# Designing a nanobody against an MmcQ-like protein

This site on an MmcQ-like protein mixes acidic side chains with nonpolar ones across helices and loops. A binder has to cover the nonpolar surface without stranding carboxylates or backbone polar groups away from water. All structures and outcomes here come from prediction, not from measurement.

Target sequence: MPDAEDVRRIALSLPDTTEKVAWSMPTFRVAGKMFATLPEDETSIAVRCPKEERDELALAEPEKFWIAGHEAQFAWVRVRLAALEDEGELRDILADSWRQAAPPRLLEAHPRLGLPPEEARSGRSPRP

Starting nanobody: QVQLVESGGGLAKPGGSLRLSCVATGTSIRVYTPGWYRQAPGKDRELVAEITSDGRTKYADSVKGRFTISRDDAKNAVYLQMSDLKSEDTAVYYCNINYIRKRWSGGKTLDYWGQGTRVTVSS

Folding the sequences together gives this model.
């Protein structure tokens, strides 16, 4: 079960990621742009997620995802760490959020980071 | 925790009707695709009917025109109206809901099953 130490380790392993305390909690930023927070009680994180997908996630998996009231107008979702299956799920969530905030130069340098694993289903005819 | 509870099974005569109900708790079915599956003794489980979140339906060829799937998101329920029943419809019927996560979906799907309700069609 992932915890707050896993969150810090994984987030800070992402390219150009720094930690900055804001609102009395750690925030994680790529090139200055925030992509994750770790609230004080260390039981959850907030990450970037498009509103449509966020709303679906919160309905489908309410034990894992929810929308904080003050964040409803922004593209953010709260994730309950205790509900995550493993560290791999946490890594996917953090890396995807990083990708949403990262500048083009980092996306070009790390073209696969934050994307789902590619399987042998397409025969290597890539379509970005 | 997500639970699906089926009801409405039982004994019917050929040409008769039954209505199956499935009520979900622990999640909202609104974004899910509910379905009914059935398994006859000695056979593999097969799709009978499914209904997407936007109301589109799909039916097995063997039940087309005889069975109707519906959903009531306010009651968190899905239904199967079975008409013109035949002996080959005898099976345990399972309620299912599924959702394929679009994001962070490295092969993960949400897939929940009821315990089943028995339908027997005999003369």
């Amino acid at each position: 079960m992932p915890d707050a130490e896993d969150v810090r380790r994984i987030a800070l392993s992402l390219p150009d990621t720094t930690e900055k305390v804001a609102w009395s909690m750690p925030t994680f930023r790529v090139a200055g742009k925030m992509f994750a927070t770790l609230p004080e009680d260390e039981t959850s994180i907030a990450v970037r997620c498009p509103k449509e997908e966020r709303d679906e996630l919160a309905l489908a998996e309410p034990e894992k995802f929810w929308i904080a009231g003050h964040e409803a107008q922004f593209a953010w979702v709260r994730v309950r760490l205790a509900a995550l299956e493993d560290e791999g799920e946490l890594r996917d969530i953090l890396a995807d959020s990083w990708r949403q905030a990262a500048p083009p130069r980092l996306l070009e340098a790390h073209p696969r980071l934050g994307l789902p694993p590619e399987e042998a289903r397409s025969g290597r005819s890539p379509r970005p | 925790q997500v639970q699906l509870v089926e009801s409405g099974g039982g004994l019917a005569k050929p040409g008769g009707s039954l209505r199956l109900s499935c009520v979900a708790t622990g999640t909202s079915i609104r974004v899910y695709t509910p379905g009914w599956y059935r398994q006859a003794p000695g056979k593999d489980r097969e799709l009978v009917a499914e209904i997407t979140s936007d109301g589109r339906t799909k039916y097995a060829d063997s039940v087309k025109g005889r069975f109707t799937i519906s959903r009531d998101d306010a009651k968190n329920a899905v239904y199967l109206q079975m008409s013109d029943l035949k002996s080959e419809d005898t099976a345990v019927y399972y309620c299912n809901i599924n959702y394929i996560r679009k994001r962070w979906s490295g092969g993960k799907t949400l897939d929940y099953w009821g315990q089943g309700t028995r339908v027997t069609v005999s003369s």

Numbering is sequential along each chain and follows no antibody scheme. At the start, the binder's CDR1 meets target E56, L59 and A60, while its CDR3 covers target L57, F65 and I93 and pairs with nearby acids. Each variant is built from and compared with the reference, the best design so far.

## CDR1 and the target helix ending at A60

With T27Y, predicted affinity for the target increases. Binder T27 hydrogen-bonds to the backbone of target L59 and A60, whereas the tyrosine rests against target P62, and binder Q1 gains a backbone hydrogen bond with target E63. Aromatic rings pack well against proline, which may outweigh the lost bonds. This variant becomes the reference.

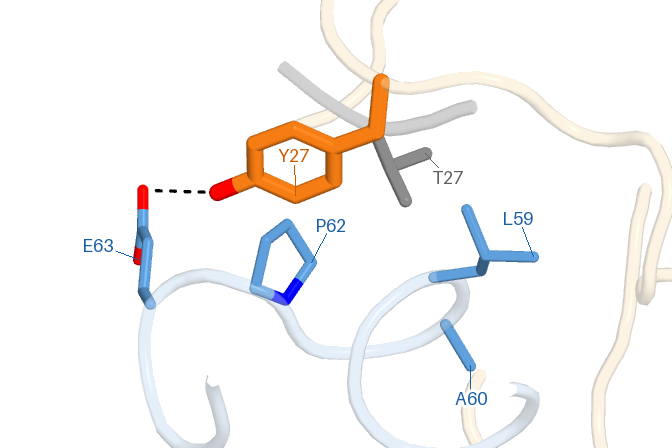
T27Y near target L59, A60, P62 and E63, with the old side chain gray, the new one orange and target residues blue. Dashes in these pictures mark polar contacts in a single prediction; the description keeps to bonds found in a majority of the models.

Following R30H and Y99F, the binder is expected to bind much less tightly. Binder position 30 only grazes target L59 either way. F99 keeps the packing against target E56 and A60 and adds L57, but lacks the hydroxyl that bonds to E56. Covering that carboxylate without a donor is a plausible cost, though the two changes are not separated.

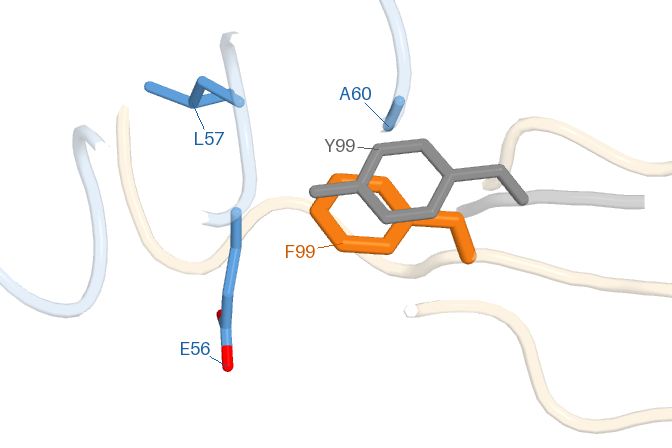
Y99F beside target E56, L57 and A60.

The sequence containing Y27L, Y32F and Y99V is predicted to bind far more loosely. It cannot be placed reliably on the target, so its contacts are unknown. The changes remove the ring on target P62 and the hydroxyls that bond to target A60 and E56, and any of these losses could matter.

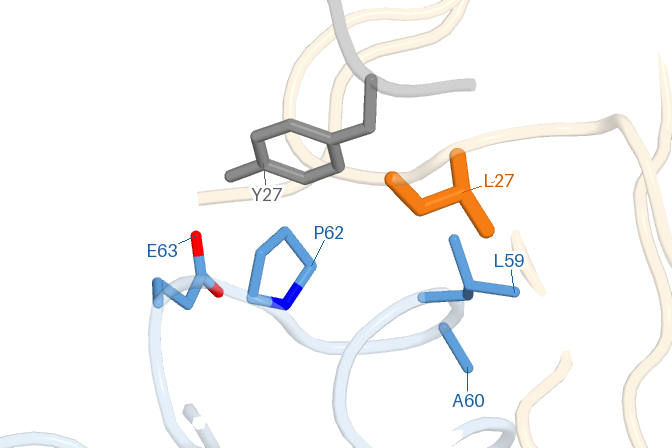
Y27L with target L59, A60, P62 and E63.

## The acidic edge around target E61

The model estimates that V31F with R101H greatly diminishes binding. In the reference, binder V31 fits against target E56, L59 and A60, and R101 forms salt bridges with target E61 and E89. No dependable structure emerges for the variant. Phenylalanine may crowd the helix, or histidine may suit the acidic edge poorly.

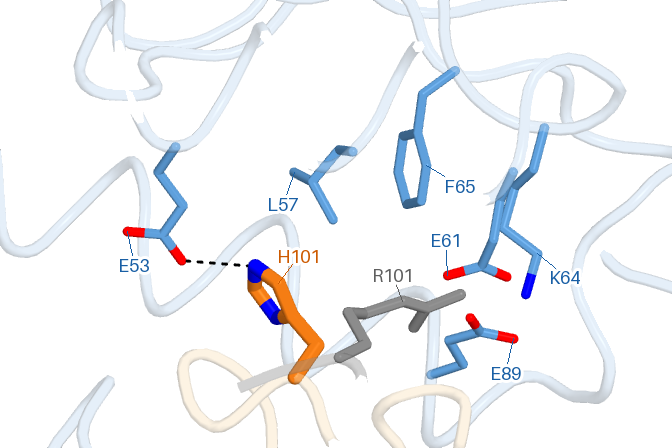
R101H among target L57, E61, K64, F65 and E89.

R30S, R101G and G106E together appear to improve modelled binding. S30 still only brushes target L59. G101 gives up both salt bridges and the packing on target L57 and F65, but also removes a positive charge near target K64. The binder shifts, E106 meets target P116, and binder W104 loses its hydrogen bond to target D96.

These contacts do not readily explain the gain, though glycine may let CDR3 settle differently. The R101 salt bridges are evidently dispensable in this combination, and all three changes enter the reference.

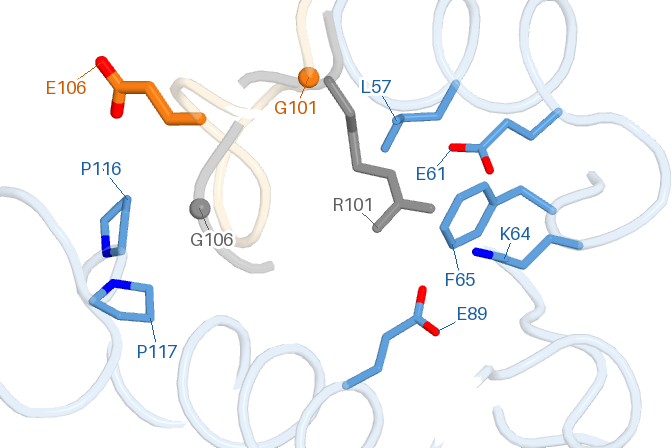
R101G and G106E with target L57, E61, K64, F65, E89 and P116.

For the Y32R and L110F variant, predicted binding deteriorates sharply. In the reference, binder Y32 packs against target A60 and bonds to its backbone, while L110 lies on target E61. The variant has no reliable placement, so a poor fit of arginine or of the bulkier ring remains conjecture.

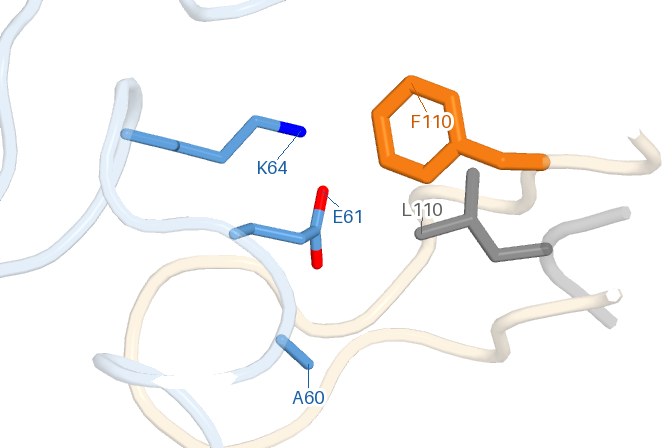
L110F laid onto the earlier design's pose, near target A60, E61 and K64.

## The nonpolar patch around target L57 and F65

With Y27W and E106M, computed affinity increases. W27 keeps the contact with target P62, extends to E63 and hydrogen-bonds to the A60 backbone, combining ring packing with a bond like that of the original threonine. As the binder shifts, position 106 leaves target P116 for target C49, L57, F65, V77 and I93, and binder W104 moves off L57 and F65.

Methionine should suit this greasy patch much better than glutamate, although either change could drive the gain. Both are carried forward.

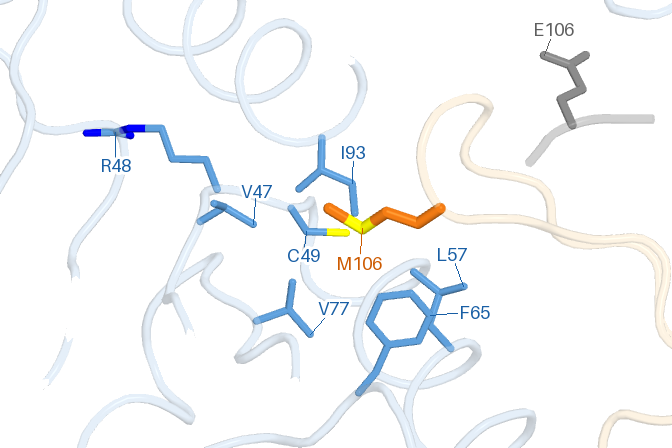
E106M, with the old binder laid onto the new pose, among target C49, L57, F65, V77 and I93.

Following N98R and M106L, the binder is predicted to bind more tightly. Binder position 98 makes no steady target contact before or after. L106 keeps target C49, L57, F65 and I93 and loses V77. Leucine, being less flexible, may pay less to settle into the patch, but the contacts alone do not account for the result. This variant becomes the reference.

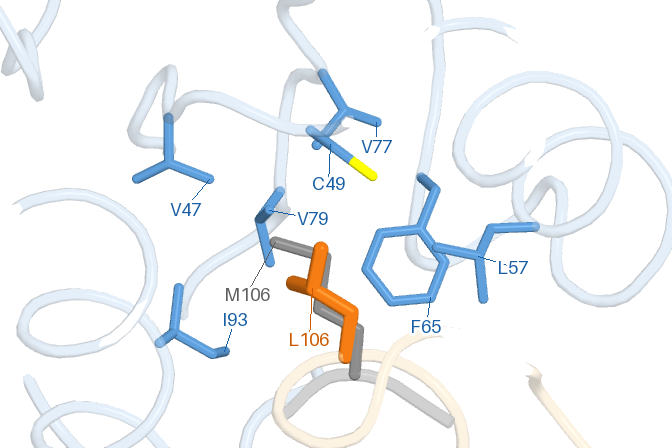
M106L among target C49, L57, F65, V77 and I93.

The sequence containing Y99L and L106V is expected to bind much more loosely. Its position on the target is unresolved. Leucine cannot replace the tyrosine's hydrogen bond to target E56, and the shorter valine may fail to reach into the nonpolar patch.

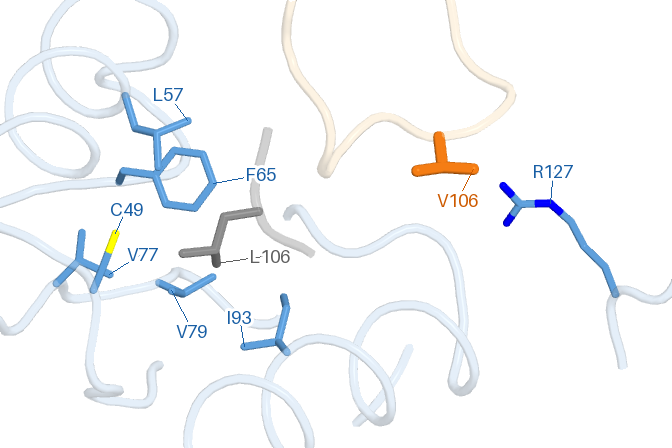
L106V laid onto the earlier design's pose, near target C49, L57, F65 and I93.

## The CDR3 tip and target D96

The model estimates that Y99F with W104Y strongly diminishes binding. In the reference, binder W104 spans target D92, D96 and the loop from G114 to P117. Tyrosine offers less ring surface, and F99 again lacks the donor for target E56. Without a trustworthy structure, both explanations are tentative.

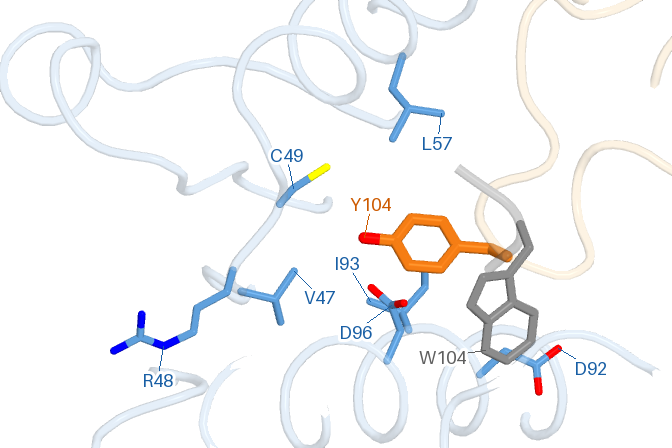
W104Y with target C49, L57, D92, I93 and D96.

Y99K, W104H and S105W appear to impair modelled binding severely. Binder S105 normally tucks against target D92, I93 and D96 and hydrogen-bonds to D96. The variant yields no convincing complex. Tryptophan may be too large for the serine's place, histidine offers less surface at 104, and lysine removes the ring at 99, even though its charge complements target E56.

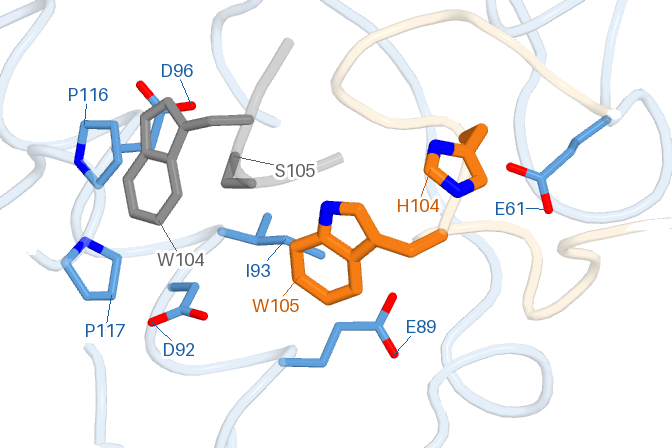
S105W and W104H laid onto the earlier design's pose, near target D92, I93, D96, P116 and P117.

For the K102R, S105F and L106G variant, computed binding deteriorates greatly. Its new contacts cannot be assigned. Arginine preserves the charge of binder K102, which lies against target E53. The other changes seem likelier causes, since they remove the hydroxyl that bonds to target D96 and the entire side chain in the nonpolar patch.

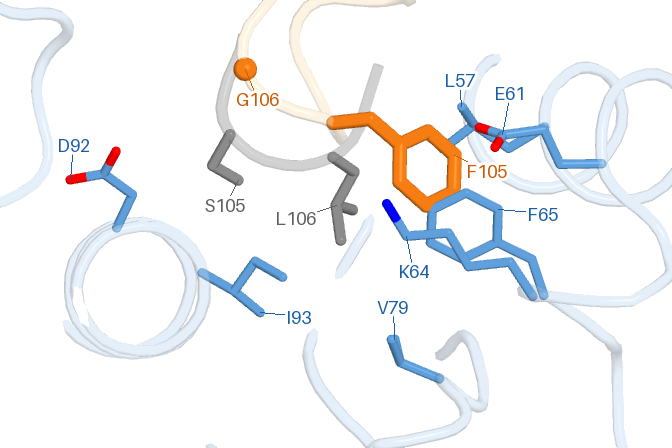
S105F and L106G laid onto the earlier design's pose, near target L57, F65, D92 and I93.

With K102R and S105N, predicted affinity decreases. R102 trades packing on target E53 for a salt bridge with E56, while N105 leaves target D92, I93 and D96 and only skims E61. The binder shifts, and its W104 moves from target G114 and L115 back to L57, F65 and I93. The added salt bridge apparently does not repay this rearrangement.

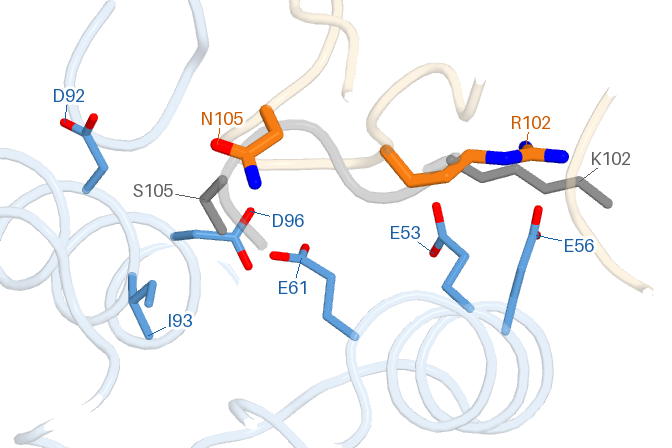
S105N and K102R with target E53, E56, E61, D92 and D96.

Following S105T and G107S, the binder is expected to bind far less tightly. T105 keeps the hydrogen bond to target D96 but exchanges D92 and I93 for L115 and P116. S107 bonds to target E61, where glycine only grazed L57, and binder W104 loses target D92 and D96. Even small additions may distort this turn, at a cost that an extra hydrogen bond does not cover.

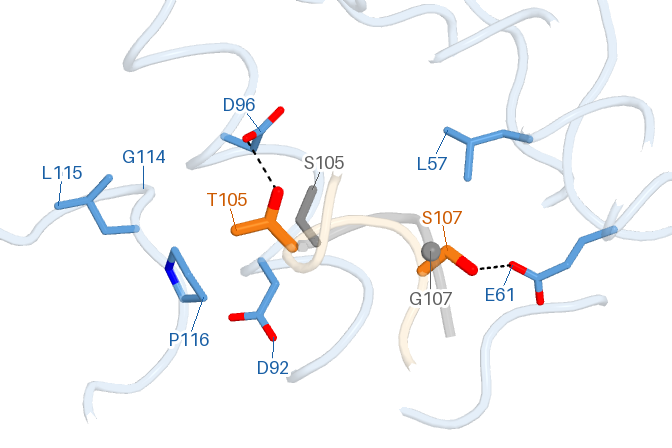
S105T and G107S with target L57, E61, D92, D96, L115 and P116.

The sequence containing W27T, Y32F and S105R is predicted to bind much more loosely. T27 bonds to the backbone of target L59 and A60 but gives up P62 and E63. F32 stays on target A60 without a hydrogen bond. In a shifted pose, R105 leaves target D96 for salt bridges with E61 and E89, close to the like charge of K64. These ion pairs seem a poor exchange for the lost packing and hydrogen bonds.

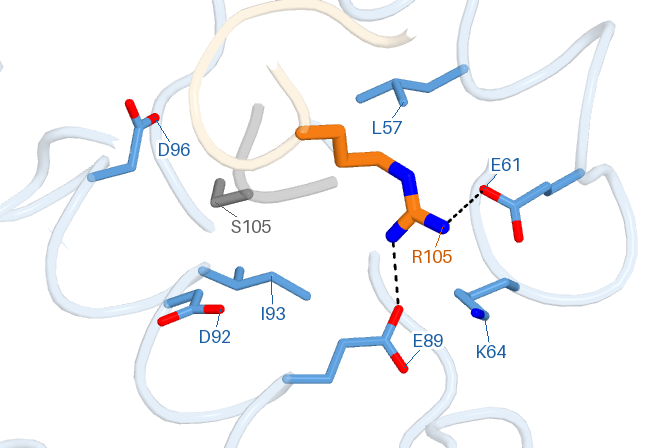
S105R among target E61, K64, E89, D92, I93 and D96.

## The whole interface

The best design is the reference established by N98R and M106L. It differs from the start by T27W, R30S, N98R, R101G and G106L, has a confidently modelled interface, and is predicted to bind far better.

Final nanobody: QVQLVESGGGLAKPGGSLRLSCVATGWSISVYTPGWYRQAPGKDRELVAEITSDGRTKYADSVKGRFTISRDDAKNAVYLQMSDLKSEDTAVYYCNIRYIGKRWSLGKTLDYWGQGTRVTVSS

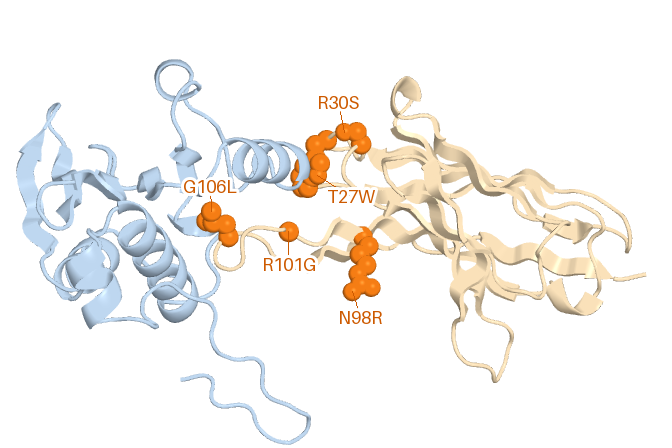
The final complex, with the target pale blue, the binder pale orange and side chains that differ from the start as orange spheres.

In CDR1, the predictions favor an aromatic residue at binder position 27 against target P62, the only preference isolated by a single change. Along the neighboring target helix, they favor the binder's compact V31 and tyrosines at 32 and 99, whose hydroxyls reach the target's A60 backbone and E56.

At the CDR3 tip, they favor a broad ring at 104 against the target's G114 to P117 loop, a small hydroxyl side chain at 105 for target D96, and leucine or methionine at 106 in the nonpolar patch. Glycines flank this tip at 101 and 107. Binder R103, which is never varied, pairs with target E53 and D96.

The predictions disfavor combinations that remove either tyrosine hydroxyl, shrink W104 or L106, or enlarge S105, even to threonine. Despite the site's acidity, they also give no reason to trade close packing for extra salt bridges.